# Reshaping a nanobody against a PA2169 family helical bundle

The nanobody covers a helical surface on a PA2169 family four-helix-bundle protein from Betaproteobacteria. Acidic and basic side chains line this surface, alongside a patch of glycine, leucine, isoleucine and tyrosine.

Target sequence: MNNEEIITALNHLIEICKDGEYGFNECARHTSTSGLSQVLQLRAVASQRAADELQALVQEHGGTPERHGSLIGAVHRGWVTVRSGLSSNDDLAMLEECERGEDRAEREYGKALGLELPEPVREVVIRQYESLISHHDQIRSLRDMRKAA

Starting nanobody: QVQLVESGGGSVQAGGSLRLSCAASGNTSSIFAMGWFRQAPGKEREGVAALIVVLERTYYADSVKGRFTVSLDNAKNTVYLQMNSLKPEDTALYYCAAVTGISPSEIFDASAYEYWGQGTQVTVSA

This is the structural model for those sequences.
Amino acid sequence: MNNEEIITALNHLIEICKDGEYGFNECARHTSTSGLSQVLQLRAVASQRAADELQALVQEHGGTPERHGSLIGAVHRGWVTVRSGLSSNDDLAMLEECERGEDRAEREYGKALGLELPEPVREVVIRQYESLISHHDQIRSLRDMRKAA
Amino acid sequence: QVQLVESGGGSVQAGGSLRLSCAASGNTSSIFAMGWFRQAPGKEREGVAALIVVLERTYYADSVKGRFTVSLDNAKNTVYLQMNSLKPEDTALYYCAAVTGISPSEIFDASAYEYWGQGTQVTVSA
């Protein structure tokens, strides 16, 4: 891959991460459970840190890092704006929304790993993918516990 | 564009073994995950075993854990399914599938896979 192709792939993943940062923060603001809100806030921070790391890689390859997600007008691309969660009893629907966002992120990281990325970049993307899977398992567990209750 | 060709199917008695092969050709560097699915007559297609290529991480349906092993030969772009201790309920048409990106939560969701082989028949007699 040439540098422009690498930069394009990284900027796409940055967009995914910024969408996740926004999505998890919105879910955290609208959940009725303080413990769940805290878990989601940590996920938002993790998404922000992943974006920061990818932005540094873009700069190292001579590109202009993507700074924003696509969520202005893009609420429906794996994330939806938290429905008016004035009802605090809809945490299950919110967790299911988080899972859809994480599924999309994992698919897009998978597509990026199918590219011929330079080894230092590939190592970062693999590590971030493994972290995504781990955090997604946590969210799934929380959703499943609520279905059983 | 990816093409998948299964082989190794056949008839065997219960307790026997078979090894299925799935040879991938075309743009094989784009493949992120490969899976084995099966469909018995009158039943829904179900996931059996899968792997994420870059991580060499494997997944198995509960019904086949300990009996089936999926493995990859990168030099030949070929995935294998070693099936041991076969039972009559393993009788099915076995499909190989591949995809360019997938979440592990979807690893056995047939609708998540982009490329499919034609299938190879496995018949296990009592």
């Amino acid at each position: 891959m040439n540098n422009e192709e690498i930069i394009t792939a990284l900027n796409h993943l940055i967009e995914i991460c910024k969408d996740g940062e926004y999505g998890f923060n919105e879910c955290a603001r609208h959940t009725s459970t303080s413990g769940l809100s805290q878990v989601l806030q940590l996920r938002a921070v993790a998404s922000q840190r992943a974006a920061d790391e990818l932005q540094a890689l873009v700069q190292e390859h001579g590109g202009t890092p993507e700074r924003h997600g696509s969520l202005i007008g893009a609420v429906h691309r794996g994330w939806v704006t938290v429905r008016s969660g004035l009802s605090s009893n809809d945490d299950l629907a919110m967790l299911e929304e988080c899972e859809r966002g994480e599924d999309r992120a994992e698919r897009e990281y998978g597509k990026a790993l199918g590219l011929e990325l330079p080894e230092p970049v590939r190592e970062v993307v693999i590590r971030q993918y493994e972290s995504l899977i781990s955090h997604h398992d946590q969210i799934r567990s929380l959703r499943d516990m609520r279905k059983a209750a | 564009q990816v093409q998948l060709v299964e082989s190794g199917g056949g008839s065997v008695q219960a307790g026997g073994s078979l090894r299925l092969s799935c040879a991938a050709s075309g743009n094989t560097s784009s493949i992120f995950a490969m899976g084995w699915f099966r469909q018995a007559p009158g039943k829904e297609r179900e996931g059996v075993a899968a792997l994420i290529v870059v991580l060499e991480r494997t997944y198995y349906a509960d019904s086949v854990k300990g009996r089936f092993t999926v493995s990859l030969d990168n030099a030949k772009n070929t995935v294998y399914l070693q099936m041991n201790s076969l039972k009559p309920e393993d009788t099915a048409l076995y499909y190989c599938a591949a995809v360019t990106g997938i979440s592990p939560s979807e690893i056995f969701d047939a609708s998540a896979y982009e490329y499919w082989g034609q299938g190879t028949q496995v018949t296990v007699s009592a």

Numbering is sequential along each chain, with no antibody scheme. All structures and binding effects are model predictions, and experiments might disagree. Each mutant is built on and compared with the template, the best design so far.

## Arginine in place of Ser103

What does a long, positive side chain do here? The binder's Ser103, in CDR3, packs against and hydrogen-bonds to target Asp103 and Glu106.

Prediction: The mutant ranks far lower, with no reliable binding pose. Despite the acidic neighbors, arginine is probably too large.

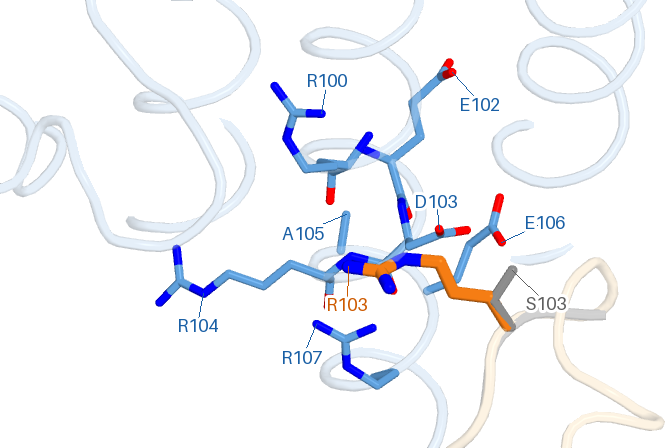
Arginine in place of Ser103, overlaid on the template's pose near target Asp103 and Glu106, with the old side chain gray, the new one orange and target residues blue. Only one of the repeated predictions is pictured each time, with dashes for its possible hydrogen bonds; only those that persist from model to model count as bonds in the text.

## Arginine in place of Leu55

How does a charge fare in CDR2? The binder's Leu55 rests against target Tyr129.

Prediction: Binding is improved in the model, and this becomes the template. Arg55 forms a salt bridge with target Glu130, while binder Ile102 loses its backbone hydrogen bond to Tyr129. The charge pairing may be what helps in this setting.

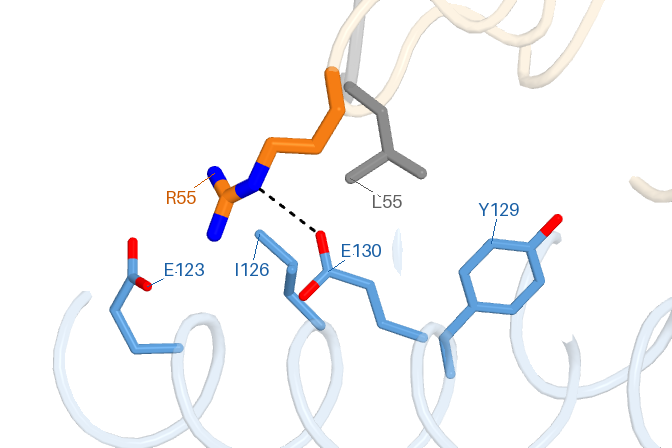
Arginine in place of Leu55, with target Ile126, Tyr129 and Glu130.

## Leucine in place of Phe32, tyrosine in place of Ile52

What if an aromatic ring moves between loops? The binder's Phe32, in CDR1, packs against target Gly110 and Tyr129, while Ile52, in CDR2, grazes Tyr129.

Prediction: The pair badly underperforms in silico and yields no trustworthy pose. Either substitution could be responsible.

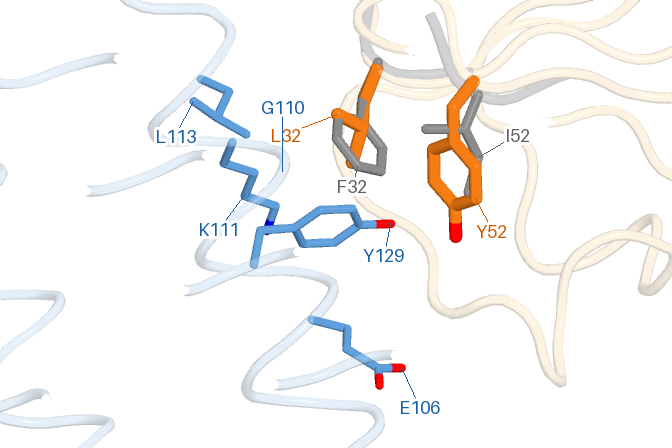
Leucine in place of Phe32 and tyrosine in place of Ile52, overlaid on the template's pose near target Gly110 and Tyr129.

## Glutamine in place of Ser29, tryptophan in place of Phe32

How do larger CDR1 side chains fare? The binder's Ser29 brushes target Gly114, and Phe32 lies against Gly110 and Tyr129.

Prediction: The substitutions are expected to reduce affinity sharply, and the pose is uncertain. Tryptophan may crowd the helix, though its effect cannot be separated from glutamine's.

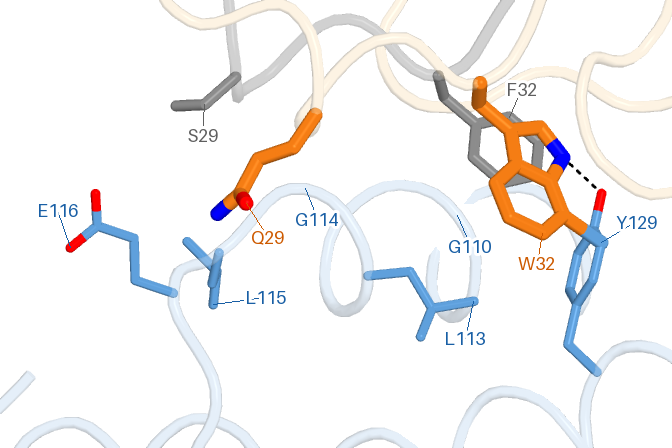
Glutamine in place of Ser29 and tryptophan in place of Phe32, with target Gly110, Gly114 and Tyr129.

## Isoleucine in place of Pro104

What happens without this CDR3 proline? The binder's Pro104 sits against target Ile133.

Prediction: The mutant ranks about level, so the template stays. Ile104 keeps that contact and adds a backbone hydrogen bond to target Glu106, plausibly through the amide hydrogen that proline lacks, but without a net gain.

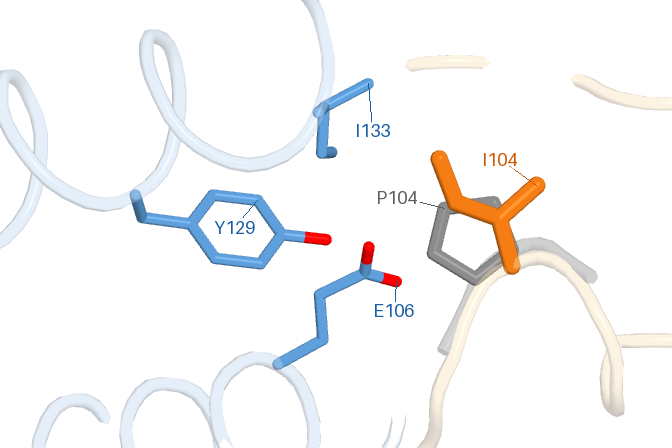
Isoleucine in place of Pro104, with target Glu106 and Ile133.

## Threonine in place of Pro104, arginine in place of Ser105

What about a hydroxyl and a charge side by side? The binder's Pro104 contacts target Ile133, and Ser105 hydrogen-bonds to target Asp103.

Prediction: The pair outperforms in silico and is carried forward. Thr104 still touches Ile133 and hydrogen-bonds to target Glu106 through both backbone and side chain, while binder Ser103 loses its bond to that glutamate. Arg105 forms salt bridges with target Glu99 and Asp103, although target Arg143 is close. Both substitutions seem suited to this acidic patch, and neither can take sole credit.

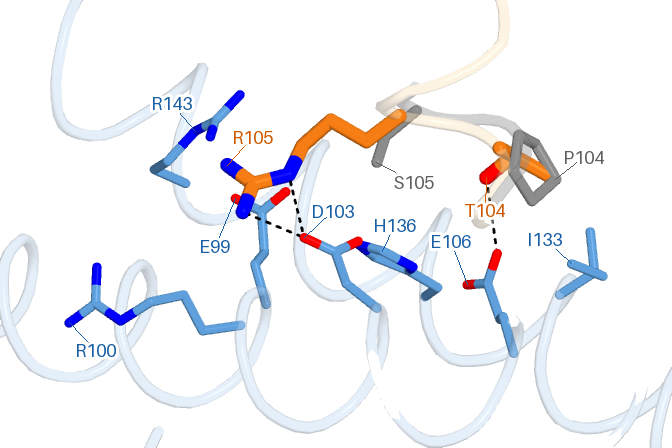
Threonine in place of Pro104 and arginine in place of Ser105, with target Glu99, Asp103, Glu106 and Ile133.

## Phenylalanine in place of Ile52, isoleucine in place of Ser103

What does added hydrophobic bulk do? The binder's Ile52 skims target Tyr129, while Ser103 hydrogen-bonds to target Asp103 and packs against it and Glu106.

Prediction: This is expected to hurt greatly, and no dependable pose emerges. Replacing the small serine is a plausible cause, but phenylalanine may contribute.

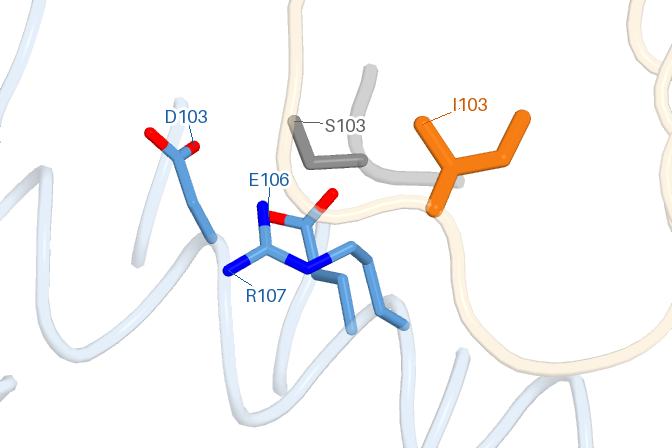
Isoleucine in place of Ser103, overlaid on the template's pose near target Asp103, Glu106 and Arg107.

## Asparagine in place of Ser29

Does an amide matter here? The binder's Ser29 has only a glancing contact with target Gly114.

Prediction: Modelled binding is essentially unchanged, and serine stays. Asn29 only brushes target Leu113, Gly114 and Glu116, suggesting a peripheral position.

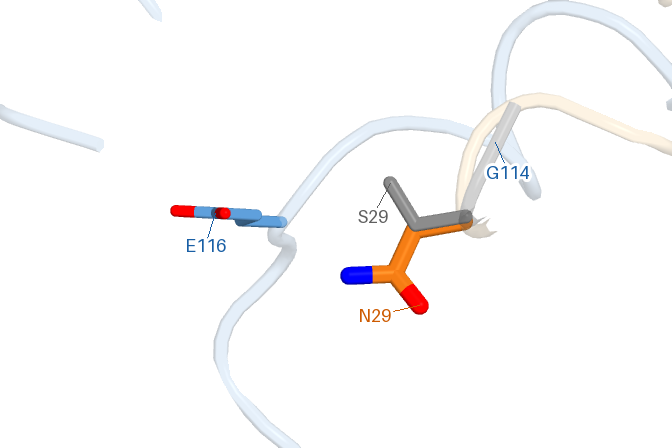
Asparagine in place of Ser29, with target Gly114 and Glu116.

## Lysine in place of Ile102

How does another positive charge in CDR3 fare? The binder's Ile102 lightly touches target Glu106 and Arg107.

Prediction: The mutant ranks much lower and cannot be placed with confidence. Repulsion from target Arg107 and Lys111 is one possibility, and a disturbed loop is another.

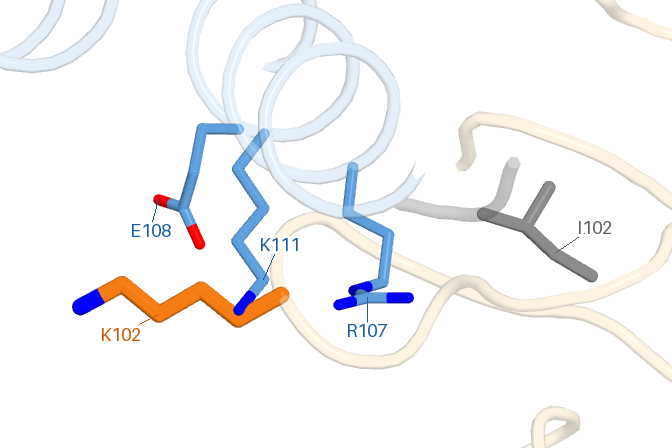
Lysine in place of Ile102, overlaid on the template's pose near target Arg107 and Lys111.

## Valine in place of Gly101

What does a side chain do where there was none? The binder's Gly101, in CDR3, grazes target Arg107, Gly110 and Lys111.

Prediction: Valine is expected to reduce affinity. It packs against Arg107 and Lys111, and contacts appear elsewhere, but binder Ser103 loses its hydrogen bond to target Asp103. The loop may need glycine's flexibility to seat that serine.

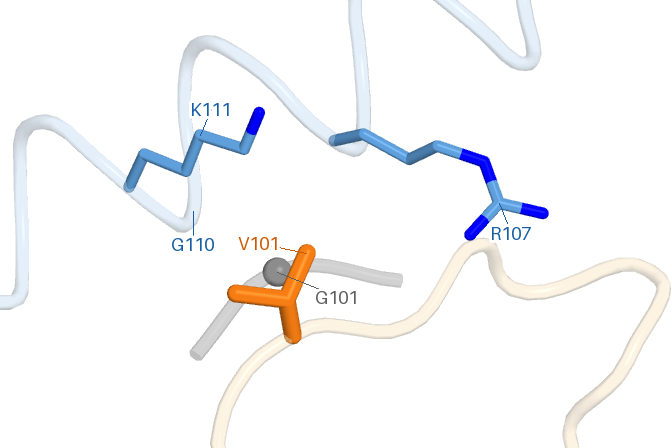
Valine in place of Gly101, with target Arg107, Gly110 and Lys111.

## Phenylalanine in place of Arg105

How does a ring compare with a charge? The binder's Arg105 pairs with target Glu99 and Asp103, near Arg143.

Prediction: Computed binding is greatly reduced. Phe105 lies against target His136, Asp137 and Arg140 instead, which apparently cannot make up for the lost salt bridges.

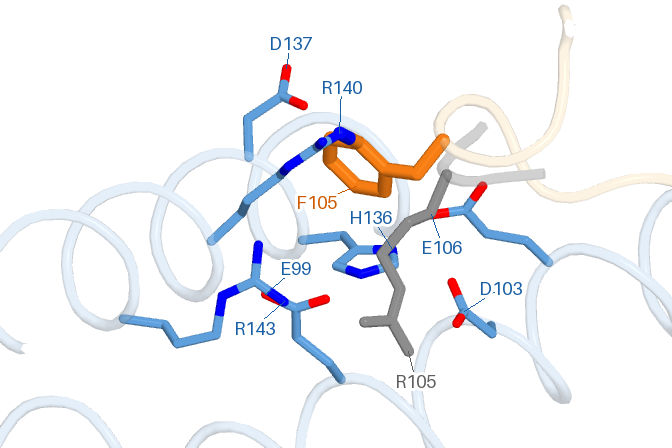
Phenylalanine in place of Arg105, with target Glu99, Asp103, His136, Asp137 and Arg140.

## Asparagine in place of Phe32

What about a smaller, polar residue? The binder's Phe32 packs against target Gly110 and Tyr129.

Prediction: The mutant ranks higher and takes over as the template. Asn32 retains the Gly110 contact and hydrogen-bonds to Tyr129, while binder Val54 gains packing against target Leu113 and Tyr129. The compact amide may let the neighboring loop settle closer.

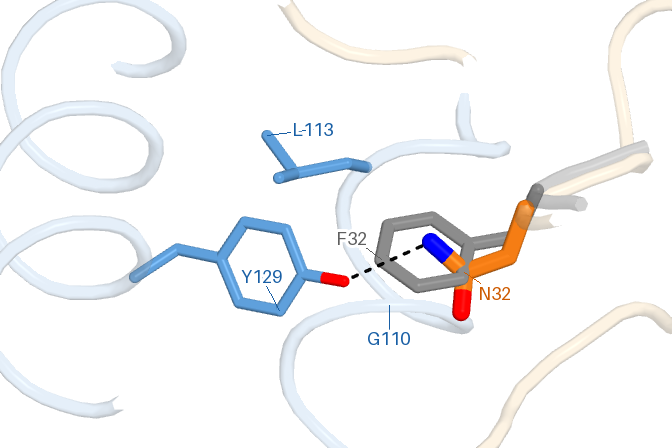
Asparagine in place of Phe32, with target Gly110, Leu113 and Tyr129.

## Leucine in place of Arg55

What does the original residue do in this template? The binder's Arg55 forms a salt bridge with target Glu130.

Prediction: Little changes in silico, and arginine is kept. Leu55 packs against target Tyr129 and Glu130, while binder Val54 loses its Leu113 contact. Arginine's earlier advantage seems to depend on the rest of the design, and the contacts do not explain why.

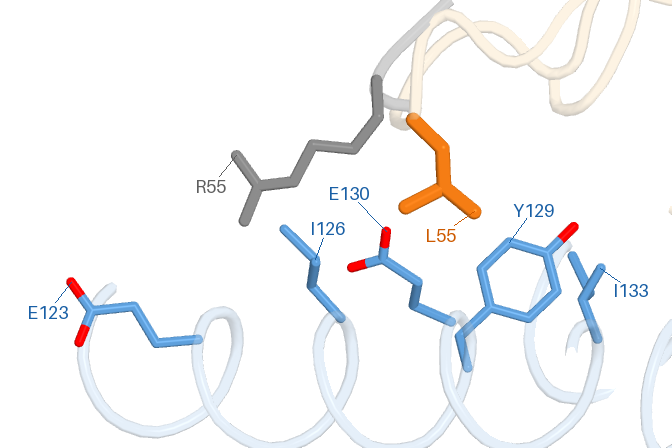
Leucine in place of Arg55, with target Tyr129 and Glu130.

## Leucine in place of Ser103

How does a hydrophobic residue fare here on its own? The binder's Ser103 nestles against target Asp103 and Glu106, hydrogen-bonding to the aspartate.

Prediction: Leucine is expected to hurt severely, leaving no credible pose. Together with the arginine and isoleucine mutants, this suggests a tight, polar site.

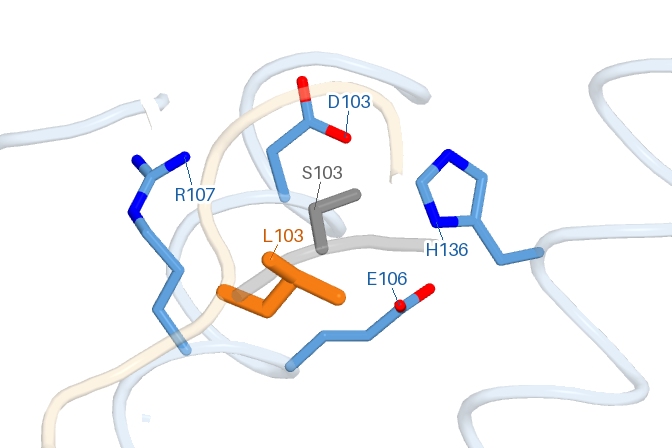
Leucine in place of Ser103, overlaid on the template's pose near target Asp103 and Glu106.

## Lysine in place of Asn32

What about a longer, charged residue? The binder's Asn32 touches target Gly110 and hydrogen-bonds to Tyr129.

Prediction: The mutant underperforms in silico by a wide margin and is dropped. Lys32 only skims target Gly110 and Gly114, the hydrogen bond disappears, and CDR2 contacts shift. Lysine is probably a poor fit for this compact, uncharged spot.

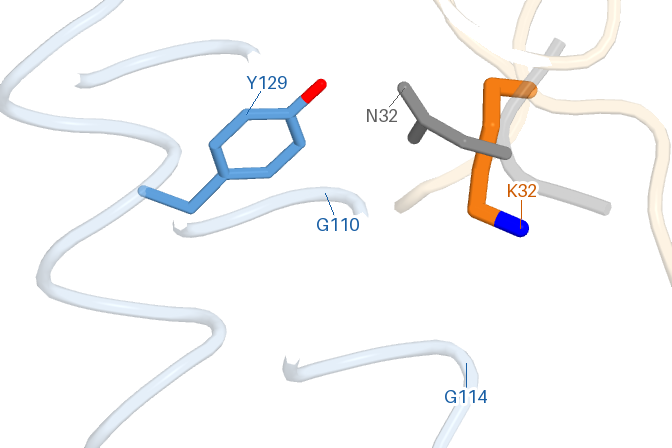
Lysine in place of Asn32, with target Gly110, Gly114 and Tyr129.

## What this target wants

The best design carries Asn32, Arg55, Thr104 and Arg105. It ranks far higher than the starting nanobody, with a confidently predicted interface.

Final nanobody: QVQLVESGGGSVQAGGSLRLSCAASGNTSSINAMGWFRQAPGKEREGVAALIVVRERTYYADSVKGRFTVSLDNAKNTVYLQMNSLKPEDTALYYCAAVTGISTREIFDASAYEYWGQGTQVTVSA

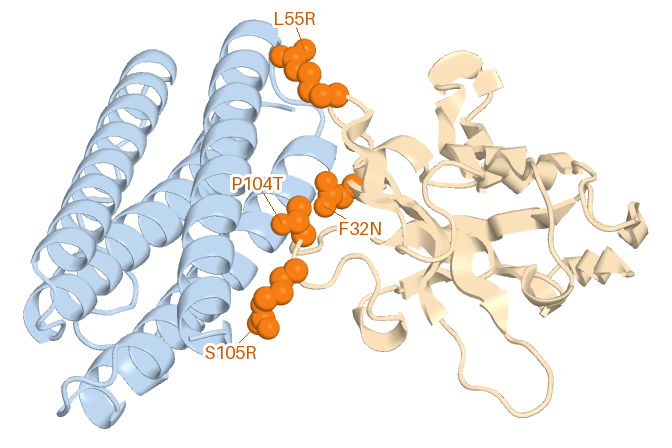
The final complex, with the target pale blue, the binder pale orange and side chains that differ from the start as orange spheres.

Along the target's charged stretch, the predictions favor a small hydrogen-bonding serine at binder position 103 and arginine at 105, facing target Glu99 and Asp103. Threonine at 104, adopted together with that arginine, links target Glu106 and Ile133. The binder's own Glu106 pairs with target Arg107.

Around target Tyr129, they favor a compact amide at binder position 32, with Ile52 and Val54 providing hydrophobic packing. Position 55 accepts arginine or leucine beside target Glu130. Binder Arg57 pairs with target Asp137, though neither it, Val54 nor binder Glu106 was varied.

The predictions argue against bulk at binder position 103, valine at 101, lysine at 32 or 102, and phenylalanine at 105. Aromatics at 52 and leucine or tryptophan at 32 are also suspect, but appeared only in double mutants.